# Nanobody variants against a Paenibacillus serine/threonine protein kinase

An aspartate in a loop of the target, a serine/threonine protein kinase from Paenibacillus, lay against CDR2, the second of the starting nanobody's three binding loops. All structures were computed, and each change in binding reflected a prediction model's assessment of the interface rather than a measurement.

Target sequence: MKEYRLPEHAVKIGSGQQGTVYRIAADRCVKLYAKARYAELECEAYCRAEGSPILPDLYEAGADYIIMEYLDGETMQSRLRRTGRLTREDAAQILDTLDEMKKRKFARIDIALFHLFFYRGGKMKIIDLVHAYSQYCAVPIVLTEGLRRMNLLESFLEHVEALDSKRLRDWDELIKRSG

Starting nanobody sequence: QVQLVETGGGLVQPGGSLRLSCTASGFTFEFLEMRWVRQAPGKGLEWLSGIKSLGSVTTYADSVKGRFTISRDNAKNTLYLQMNSLQPDDTAVYFCAATPGYYGDDWDDQDLMKYWGQGTQVTVSS

Predicted starting complex, target first:
């Protein structure tokens, strides 16, 4: 049988244009895609970035679904809303995540704050890889717009200046060239 | 239908301790992220502490860090808040809240609790 069958206790935890995500066990969720192409793109991304510490475990893939690790950590968005502050350590973890994306040759070096998860052992993990290799983006526009909406962008840029001042200038040059 | 019932509130002297419980029914408890929130007289809601569905991550507001401890027992479908070194400004109605988590693209809904208890009164007074 090629169609995935949800267990009776599955709980919907998200939906959008790509498809629907259900929690199916304490450590697992399934993403059921609206189109097989989305499943193909995301599965290919898992393969190309295999071994990266920022990826959830992938347990199974079918033609229109994947089963992956459920990330039980707090998102960066949730932490920032709760604390109202972005620390230097938070900024360093964001930069480390973007660096890992670069190391794995992502075309899209960007992440939404609600897709960036704190993980055990002081690590970060991400979800939503459908566009990781199929859309080009060298500047983290979604990330910085999320921070702007929370009035934390200036704080973030100050930390980036302290941690890696060349990176901030590189971003500014890329923005100017694309504008 | 998720139901949350808080117990363990009451009157306690300053410096004392109290343990609150929140029992959940009508849902797979191990899928719920849980929080404690309080409302002091004449004030808005104050987030206090949160715990992820497997107990792997706990978070605390600065106002209670070191004094309060959140925990859960998934076998008993129960959330706990151990409160030590209580002071008069801890006087409030204490609520438990829950959500099954969220993996969506909707920026606005990620932190909303879907289920709320009715609350239990804690009064710290000489």
């Amino acid at each position: 049988m090629k169609e995935y069958r949800l267990p009776e206790h599955a709980v919907k935890i998200g939906s959008g244009q790509q498809g629907t995500v259900y929690r199916i066990a304490a450590d697992r969720c399934v993403k059921l895609y609206a189109k097989a192409r989305y499943a193909e793109l995301e599965c290919e991304a898992y393969c190309r970035a295999e071994g990266s510490p920022i990826l959830p475990d992938l347990y199974e893939a079918g033609a229109d679904y994947i089963i992956m690790e459920y990330l039980d950590g707090e998102t960066m968005q949730s932490r920032l809303r709760r604390t109202g502050r972005l620390t230097r350590e938070d900024a360093a973890q964001i930069l480390d995540t973007l660096d890992e994306m670069k190391k794995r040759k992502f075309a899209r070096i960007d992440i939404a704050l609600f897709h960036l998860f704190f993980y055990r052992g002081g690590k970060m993990k991400i979800i939503d890889l459908v566009h990781a290799y199929s859309q080009y983006c060298a500047v983290p526009i979604v990330l910085t717009e999320g921070l702007r909406r929370m009035n934390l962008l200036e704080s973030f840029l100050e930390h980036v200046e302290a941690l890696d001042s060349k990176r901030l200038r590189d971003w500014d040059e890329l923005i100017k060239r694309s504008g | 239908q998720v139901q949350l019932v808080e117990t363990g509130g009451g009157l306690v002297q300053p410096g004392g301790s109290l343990r609150l419980s929140c029992t959940a029914s009508g849902f797979t408890f191990e899928f719920l992220e849980m929080r404690w929130v309080r409302q002091a007289p004449g004030k808005g809601l104050e987030w206090l502490s949160g715990i992820k569905s497997l107990g792997s991550v706990t978070t605390y507001a600065d106002s209670v860090k070191g004094r309060f401890t959140i925990s859960r027992d998934n076998a008993k479908n129960t959330l706990y808040l151990q409160m030590n070194s209580l002071q008069p400004d801890d006087t409030a109605v204490y609520f438990c809240a829950a959500t099954p988590g969220y993996y969506g693209d909707d920026w606005d809904d990620q932190d909303l609790m879907k289920y709320w208890g009715q609350g239990t009164q804690v009064t710290v007074s000489s």

Residues were numbered sequentially along each chain, without an antibody numbering scheme. The target aspartate, Asp72, was met by binder Lys52, Ser53 and Leu54. CDR1 lay over target Val11, Arg23 and Ala25, all in strands. CDR3 stretched from a hydrophobic patch around target Ile13 to the helix bearing target Gln77, Ser78 and Arg81. The starting design served as the first running best.

Round 1. Binder phenylalanine 31 was changed to leucine, and the predicted effect was negative. In CDR1, the phenyl ring had rested against target Val11, Arg23 and Ala25, whereas the leucine variant could not be placed reliably. Leucine is hydrophobic but lacks a broad, flat face, which this surface may have favored. The mutation was dropped.

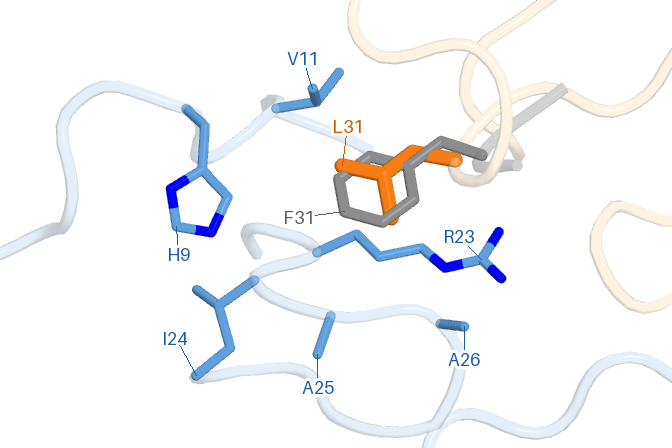
Binder phenylalanine 31 to leucine, with the old side chain in gray, the new one in orange and target residues, including Val11, Arg23 and Ala25, in blue. In every panel, a dashed line is a polar contact in that particular model; the text follows the consensus of the predictions, so the two can differ.

Round 2. Two binder mutations, serine 53 to lysine and glycine 101 to histidine, together had a strongly negative predicted effect. Ser53 in CDR2 had hydrogen-bonded to target Arg23 and Asp72, while Gly101 in CDR3 had only grazed target Ile13 and Tyr70. No dependable binding geometry emerged. Both replacements added bulk close to the target, but this round could not separate their effects, and neither was kept.

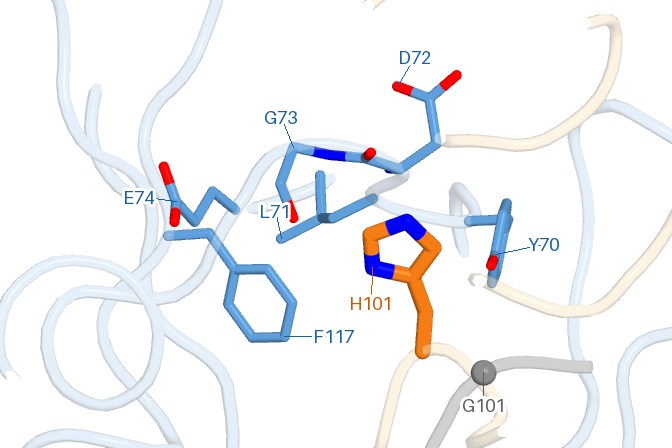
Binder glycine 101 to histidine, shown with target Tyr70, Asp72, Glu74 and Phe117.

Round 3. The predicted effect of changing binder phenylalanine 31 to serine was strongly negative. The variant's position on the target was uncertain. A small hydroxyl side chain could cover little of target Val11, Arg23 and Ala25, which may explain why serine fared worse than leucine. The starting design remained the running best.

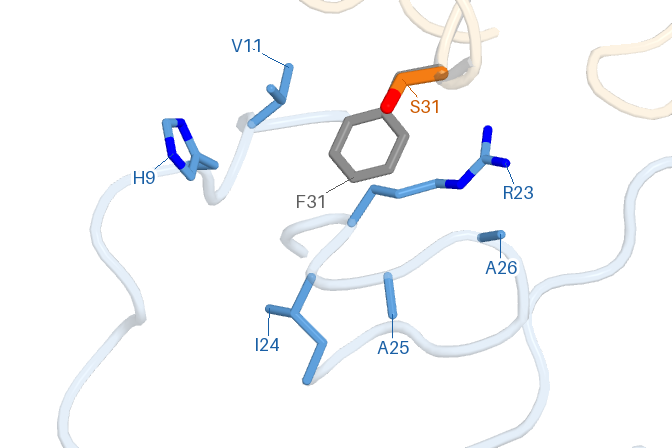
Binder phenylalanine 31 to serine, overlaid on the earlier design's pose beside target Val11, Arg23 and Ala25.

Round 4. Binder leucine 32 to tyrosine was combined with aspartate 106 to phenylalanine, with a positive predicted effect. Neither original residue had touched the target consistently. Tyr32 in CDR1 now leaned on target Val11, and Phe106 in CDR3 lay against target Gly14 and Ser15. Elsewhere, binder Ser56 gained a hydrogen bond to the backbone of target Asp72, while binder Phe27 left target Val11 and binder Asp111 lost its hydrogen bond to target Ser78. The added aromatic packing plausibly helped, although neither mutation could be credited alone. Both entered the running best.

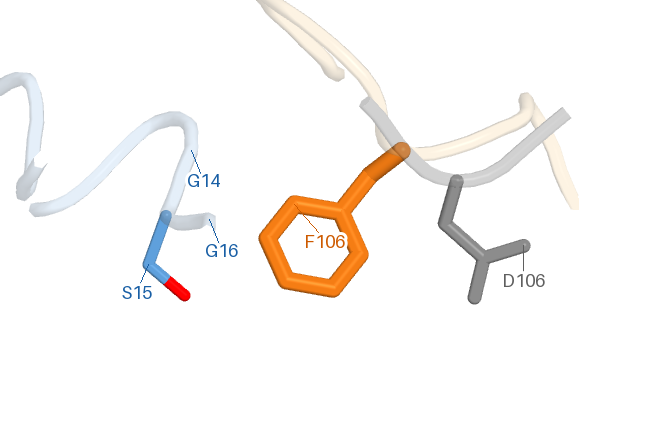
Binder aspartate 106 to phenylalanine, shown with target Gly14, Ser15 and Gly16.

Round 5. Changing binder phenylalanine 31 to asparagine gave a strongly negative predicted effect. In the new running best, the ring had covered target His9 and Ile24 as well as Val11, Arg23 and Ala25. The asparagine variant yielded no trustworthy complex and was set aside. Its polar amide was probably a poor substitute for a ring lying across nonpolar surface.

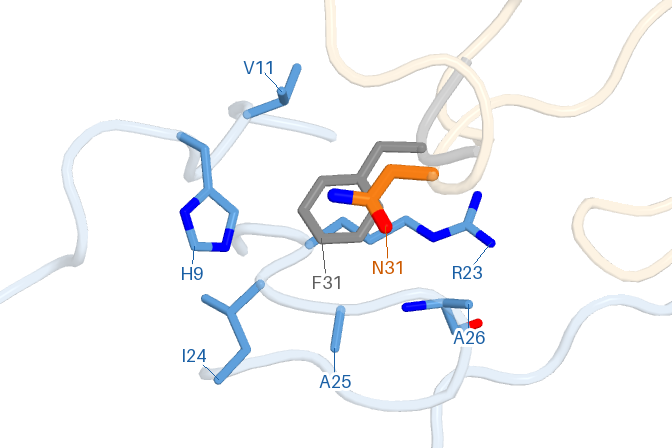
Binder phenylalanine 31 to asparagine, shown with target His9, Val11, Arg23, Ile24 and Ala25.

Round 6. For binder phenylalanine 31 to lysine, the predicted effect was strongly negative. The model could not settle how this variant sat on the target. Lysine would have replaced a rigid ring with a flexible chain and brought a positive charge near target Arg23, and either could have been unfavorable. Phenylalanine was retained.

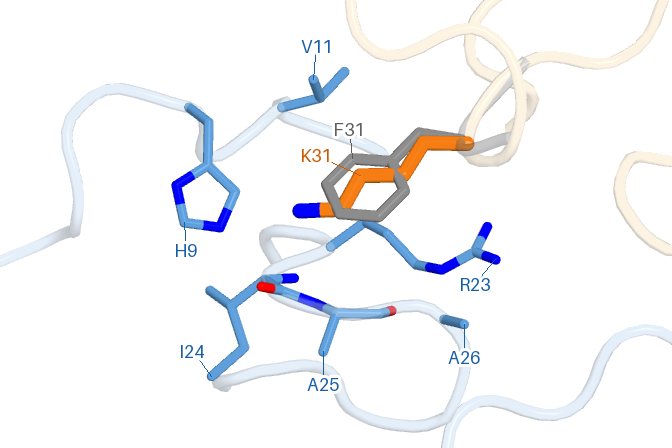
Binder phenylalanine 31 to lysine, superimposed on the earlier design's pose with target His9, Val11 and Arg23.

Round 7. Binder glutamate 30 was mutated to tyrosine, and the predicted effect was negative. The backbone of this CDR1 residue had hydrogen-bonded to target Arg23, whereas the tyrosine rested on target Ala26 instead. Binder Tyr103 and Trp107 also gained packing against target Leu71 and Gly14, respectively. The extra packing apparently did not make up for the lost bond, and the mutation was not carried forward.

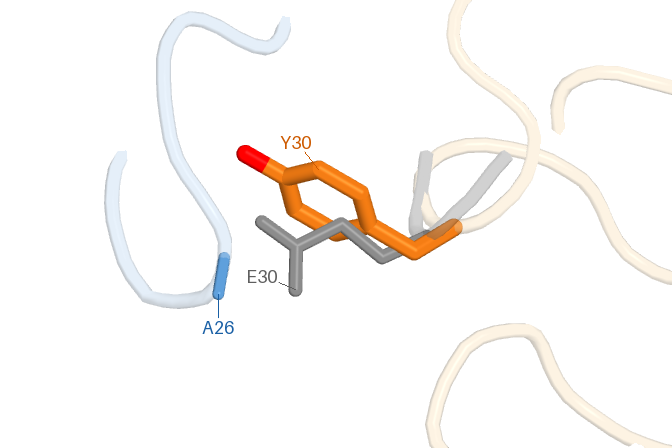
Binder glutamate 30 to tyrosine, shown with target Ala26.

Round 8. On its own, binder serine 53 to lysine had a strongly negative predicted effect. The serine hydroxyl had bridged target Arg23 and Asp72, and with lysine no reliable arrangement was found. Although lysine can pair with aspartate, it was probably too long here and may have been repelled by the arginine. This mutation could therefore have accounted for round 2, leaving the histidine's effect unknown. Serine stayed.

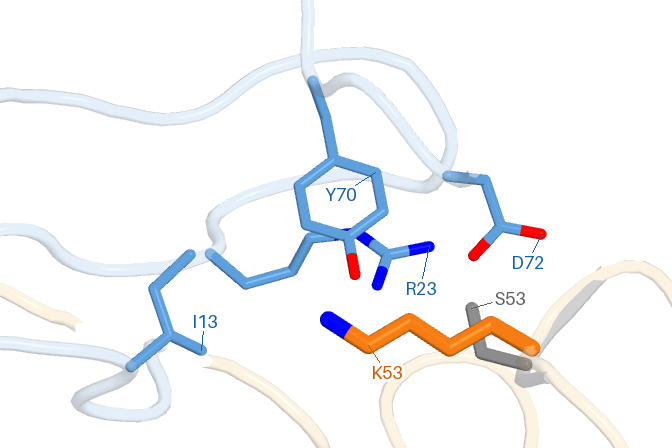
Binder serine 53 to lysine, laid over the earlier design's pose near target Arg23, Tyr70 and Asp72.

Round 9. Binder tyrosine 102 to phenylalanine and tyrosine 103 to alanine were made together, and the predicted effect was strongly negative. In CDR3, Tyr102 had merely brushed target Ile13. Binder Tyr103 had formed a backbone-to-backbone hydrogen bond with that residue and set its ring among target Ile13, Tyr70, Phe117 and Ile127. The variant could not be positioned with confidence and was discarded. Removing the ring from this hydrophobic patch seemed the likelier cause, though it was not tested alone.

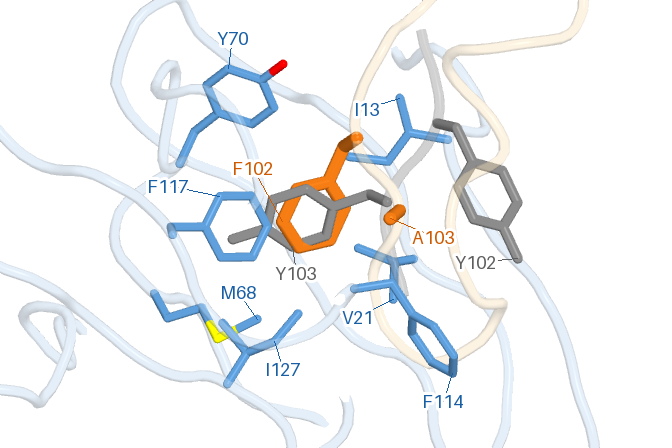
Binder tyrosine 103 to alanine and tyrosine 102 to phenylalanine, shown with target Ile13, Tyr70, Phe117 and Ile127.

Round 10. Mutating binder tyrosine 103 to phenylalanine produced a negative predicted effect. The residue kept its backbone bond to target Ile13 and its packing against target Ile13 and Ile127, but exchanged target Tyr70 and Phe117 for Val21 and Cys29. This suggested that the hydroxyl helped determine where the ring sat, even in largely hydrophobic surroundings. Tyrosine remained in the running best.

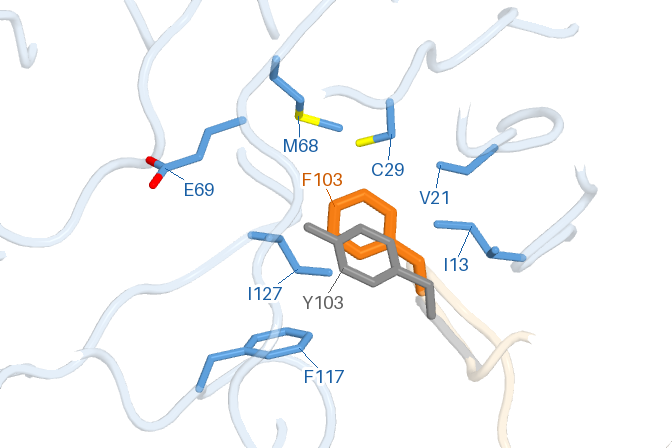
Binder tyrosine 103 to phenylalanine, shown with target Ile13, Val21, Cys29 and Ile127.

Round 11. The predicted effect of binder glutamine 110 to leucine was positive. Neither side chain made steady contact with the target, so direct interactions did not explain the gain. Elsewhere in CDR3, Tyr102 gained packing against target Lys12, and Phe106 against target Gln77 and Arg81. Binder Tyr103 lost its packing against target Tyr70, as did binder Asp105 against target Phe114. Leucine may thus have acted by reshaping the loop. This variant became the running best.

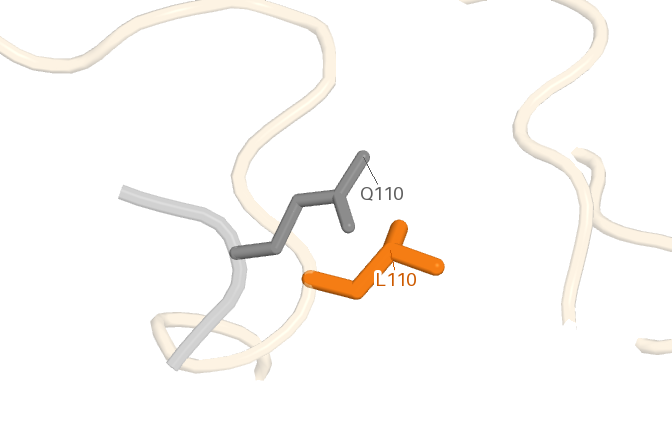
Binder glutamine 110 to leucine, with no target residue near enough to be drawn.

Round 12. Binder tyrosine 32 was changed to threonine, with a strongly negative predicted effect. The ring had lain against target Val11, and the threonine variant had no well-defined placement. Losing that contact was probably only part of the cause, since the starting design had been placed on the target with a leucine that lacked it. Short, branched threonine may also have supported CDR1 poorly. Tyrosine was kept.

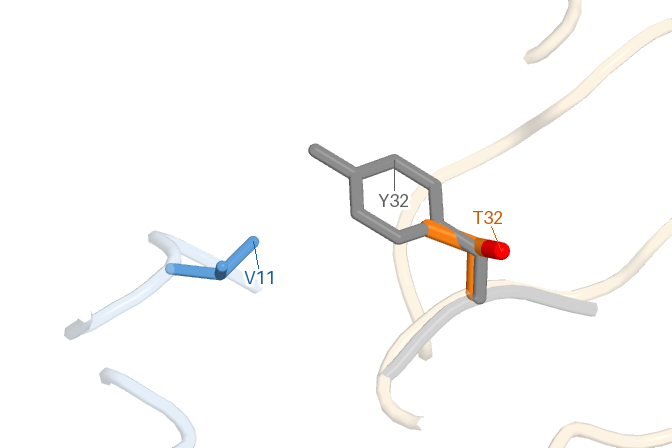
Binder tyrosine 32 to threonine, shown with target Val11.

Round 13. Pairing binder serine 53 to glutamate with aspartate 108 to tyrosine gave a strongly negative predicted effect. The serine had hydrogen-bonded to target Arg23 and Asp72, and Asp108 in CDR3 had formed a salt bridge with target Arg81. The new complex was too uncertain to interpret. Glutamate would have placed a like charge beside target Asp72, and tyrosine could not have preserved the salt bridge. Either might have been responsible, and both were dropped.

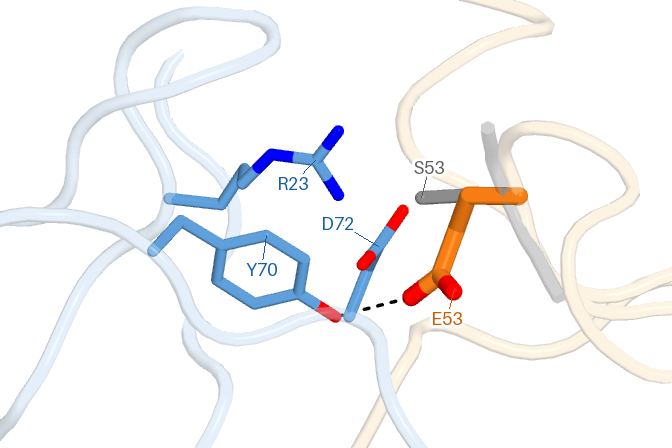
Binder serine 53 to glutamate, shown with target Arg23, Tyr70 and Asp72.

Round 14. With binder serine 53 changed to isoleucine, the predicted effect was strongly negative. Isoleucine kept the backbone bond to target Asp72 and pressed against target Arg23, Ala26 and Tyr70, but the hydroxyl's hydrogen bonds were gone. Among other shifts, the backbone bond to target Arg23 passed from binder Glu30 to Phe31, which stopped packing against that arginine. Binder Leu54 left target Ala26, and binder Glu33 came near the like-charged target Asp72. Nonpolar bulk appeared ill suited to a place between charged groups, and the running best was unchanged.

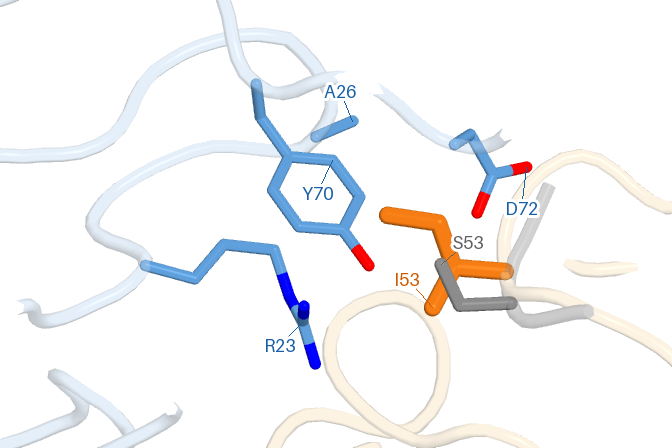
Binder serine 53 to isoleucine, shown with target Arg23, Ala26, Tyr70 and Asp72.

Round 15. Binder aspartate 105 was mutated to alanine, and the predicted effect was strongly positive. This CDR3 position only skimmed target Ser78 before and after, while binder Ser56 gained packing against target Asp72. These contacts did little to explain so large a change. Removing a charge with no partner on the target may have lowered the cost of shedding water, or eased repulsion within an acidic loop. The alanine was carried into the running best.

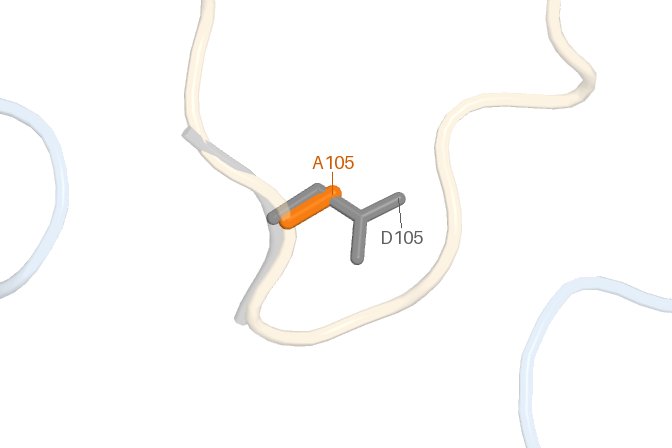
Binder aspartate 105 to alanine, with no target residue close enough to appear.

Round 16. The combination of binder serine 53 to asparagine and phenylalanine 106 to valine had a strongly negative predicted effect. The serine had linked target Arg23 and Asp72, and the phenylalanine had lain along the target helix at Gln77, Ser78 and Arg81. No convincing binding mode was obtained. Asparagine may have been too large for the first site, or valine too small for the second. Neither mutation was retained.

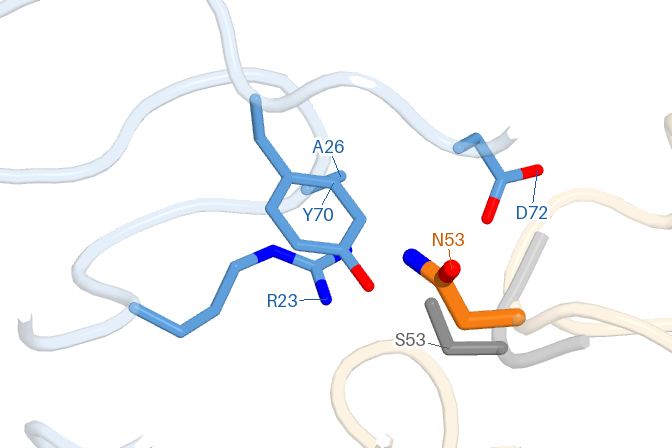
Binder serine 53 to asparagine, shown with target Arg23, Ala26, Tyr70 and Asp72.

Round 17. For binder leucine 54 to lysine, the predicted effect was strongly negative. The leucine, in CDR2, had packed against target Ala26 and Asp72. Lysine kept the packing and backbone bond at target Asp72 but met target Ala26 through a hydrogen bond to its backbone. Meanwhile, binder Ser53 lost its backbone bond to target Asp72, and binder Ser56 lost both its packing there and its bond to that residue's backbone. The new interaction seemed to come at the expense of its neighbors, and leucine stayed.

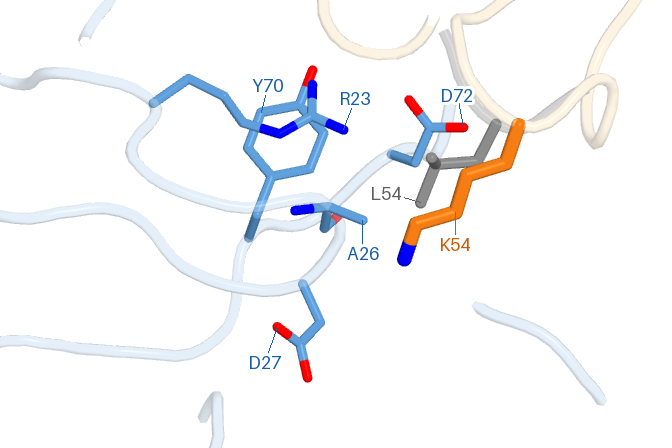
Binder leucine 54 to lysine, shown with target Arg23, Ala26, Asp27 and Asp72.

Round 18. Changing binder serine 56 to arginine had a negative predicted effect. This CDR2 serine had nestled against target Asp72, hydrogen-bonding to its side chain and backbone. Arginine did not pair with the aspartate and instead approached the like-charged target Arg120. Binder Lys52 gained packing against target Gly73, but binder Val57 lost target Gly73 and Glu74, and binder Tyr102 lost target Lys12. Lost bonds and repulsion probably both contributed, and the mutation was dropped.

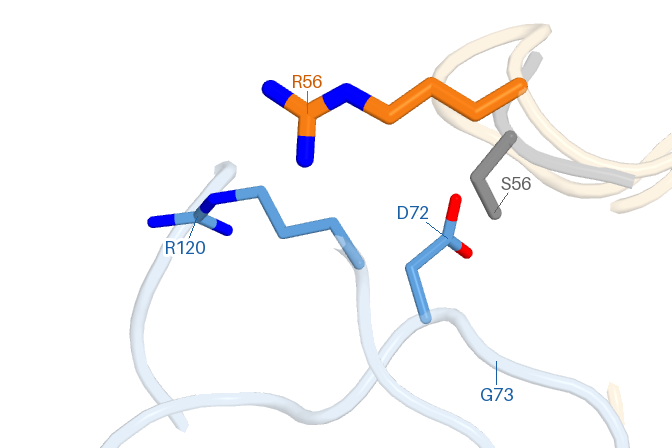
Binder serine 56 to arginine, shown with target Asp72, Gly73 and Arg120.

The best design overall was the variant from round 15, which carried leucine 32 to tyrosine, aspartate 105 to alanine, aspartate 106 to phenylalanine and glutamine 110 to leucine. It ranked far above the starting design, and its interface was predicted with confidence.

Final nanobody sequence: QVQLVETGGGLVQPGGSLRLSCTASGFTFEFYEMRWVRQAPGKGLEWLSGIKSLGSVTTYADSVKGRFTISRDNAKNTLYLQMNSLQPDDTAVYFCAATPGYYGAFWDDLDLMKYWGQGTQVTVSS

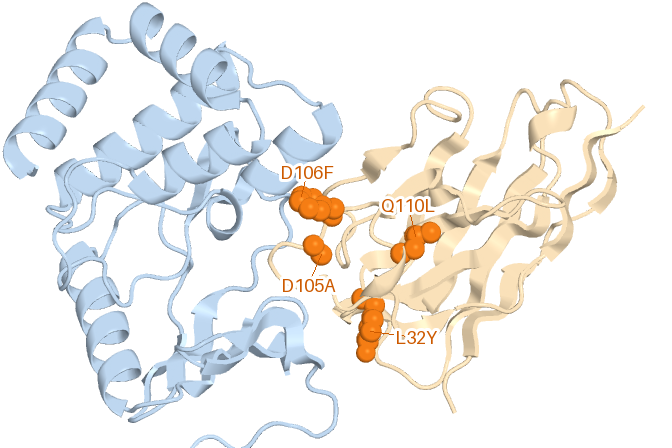
The whole final complex, with the target in pale blue, the binder in pale orange and the side chains that differ from the start as orange spheres.

Taken together, the predictions favored a binder with small polar side chains at target Asp72 and aromatic rings on the surrounding surfaces. In CDR2, they preferred serines at 53 and 56 to hydrogen-bond to the aspartate, with the former also reaching target Arg23, and leucine at 54 against target Ala26. In CDR1, they favored phenylalanine at 31 and tyrosine at 32 around target Val11, along with the backbone bond from binder Glu30 to target Arg23.

In CDR3, the preferred design set tyrosine at 103 among target Ile13, Val21, Phe117 and Ile127. It met the target helix with binder Phe106, Trp107 and Asp108, which supplied packing, hydrogen bonding and a salt bridge, although their separate contributions were not tested. At binder positions 105 and 110, which made little direct contact, alanine and leucine were favored over aspartate and glutamine. The predictions argued against replacing the rings at binder 31 and 32, removing the hydroxyl at 103, enlarging 53, or placing long, positively charged side chains in CDR2 simply because an aspartate lay opposite.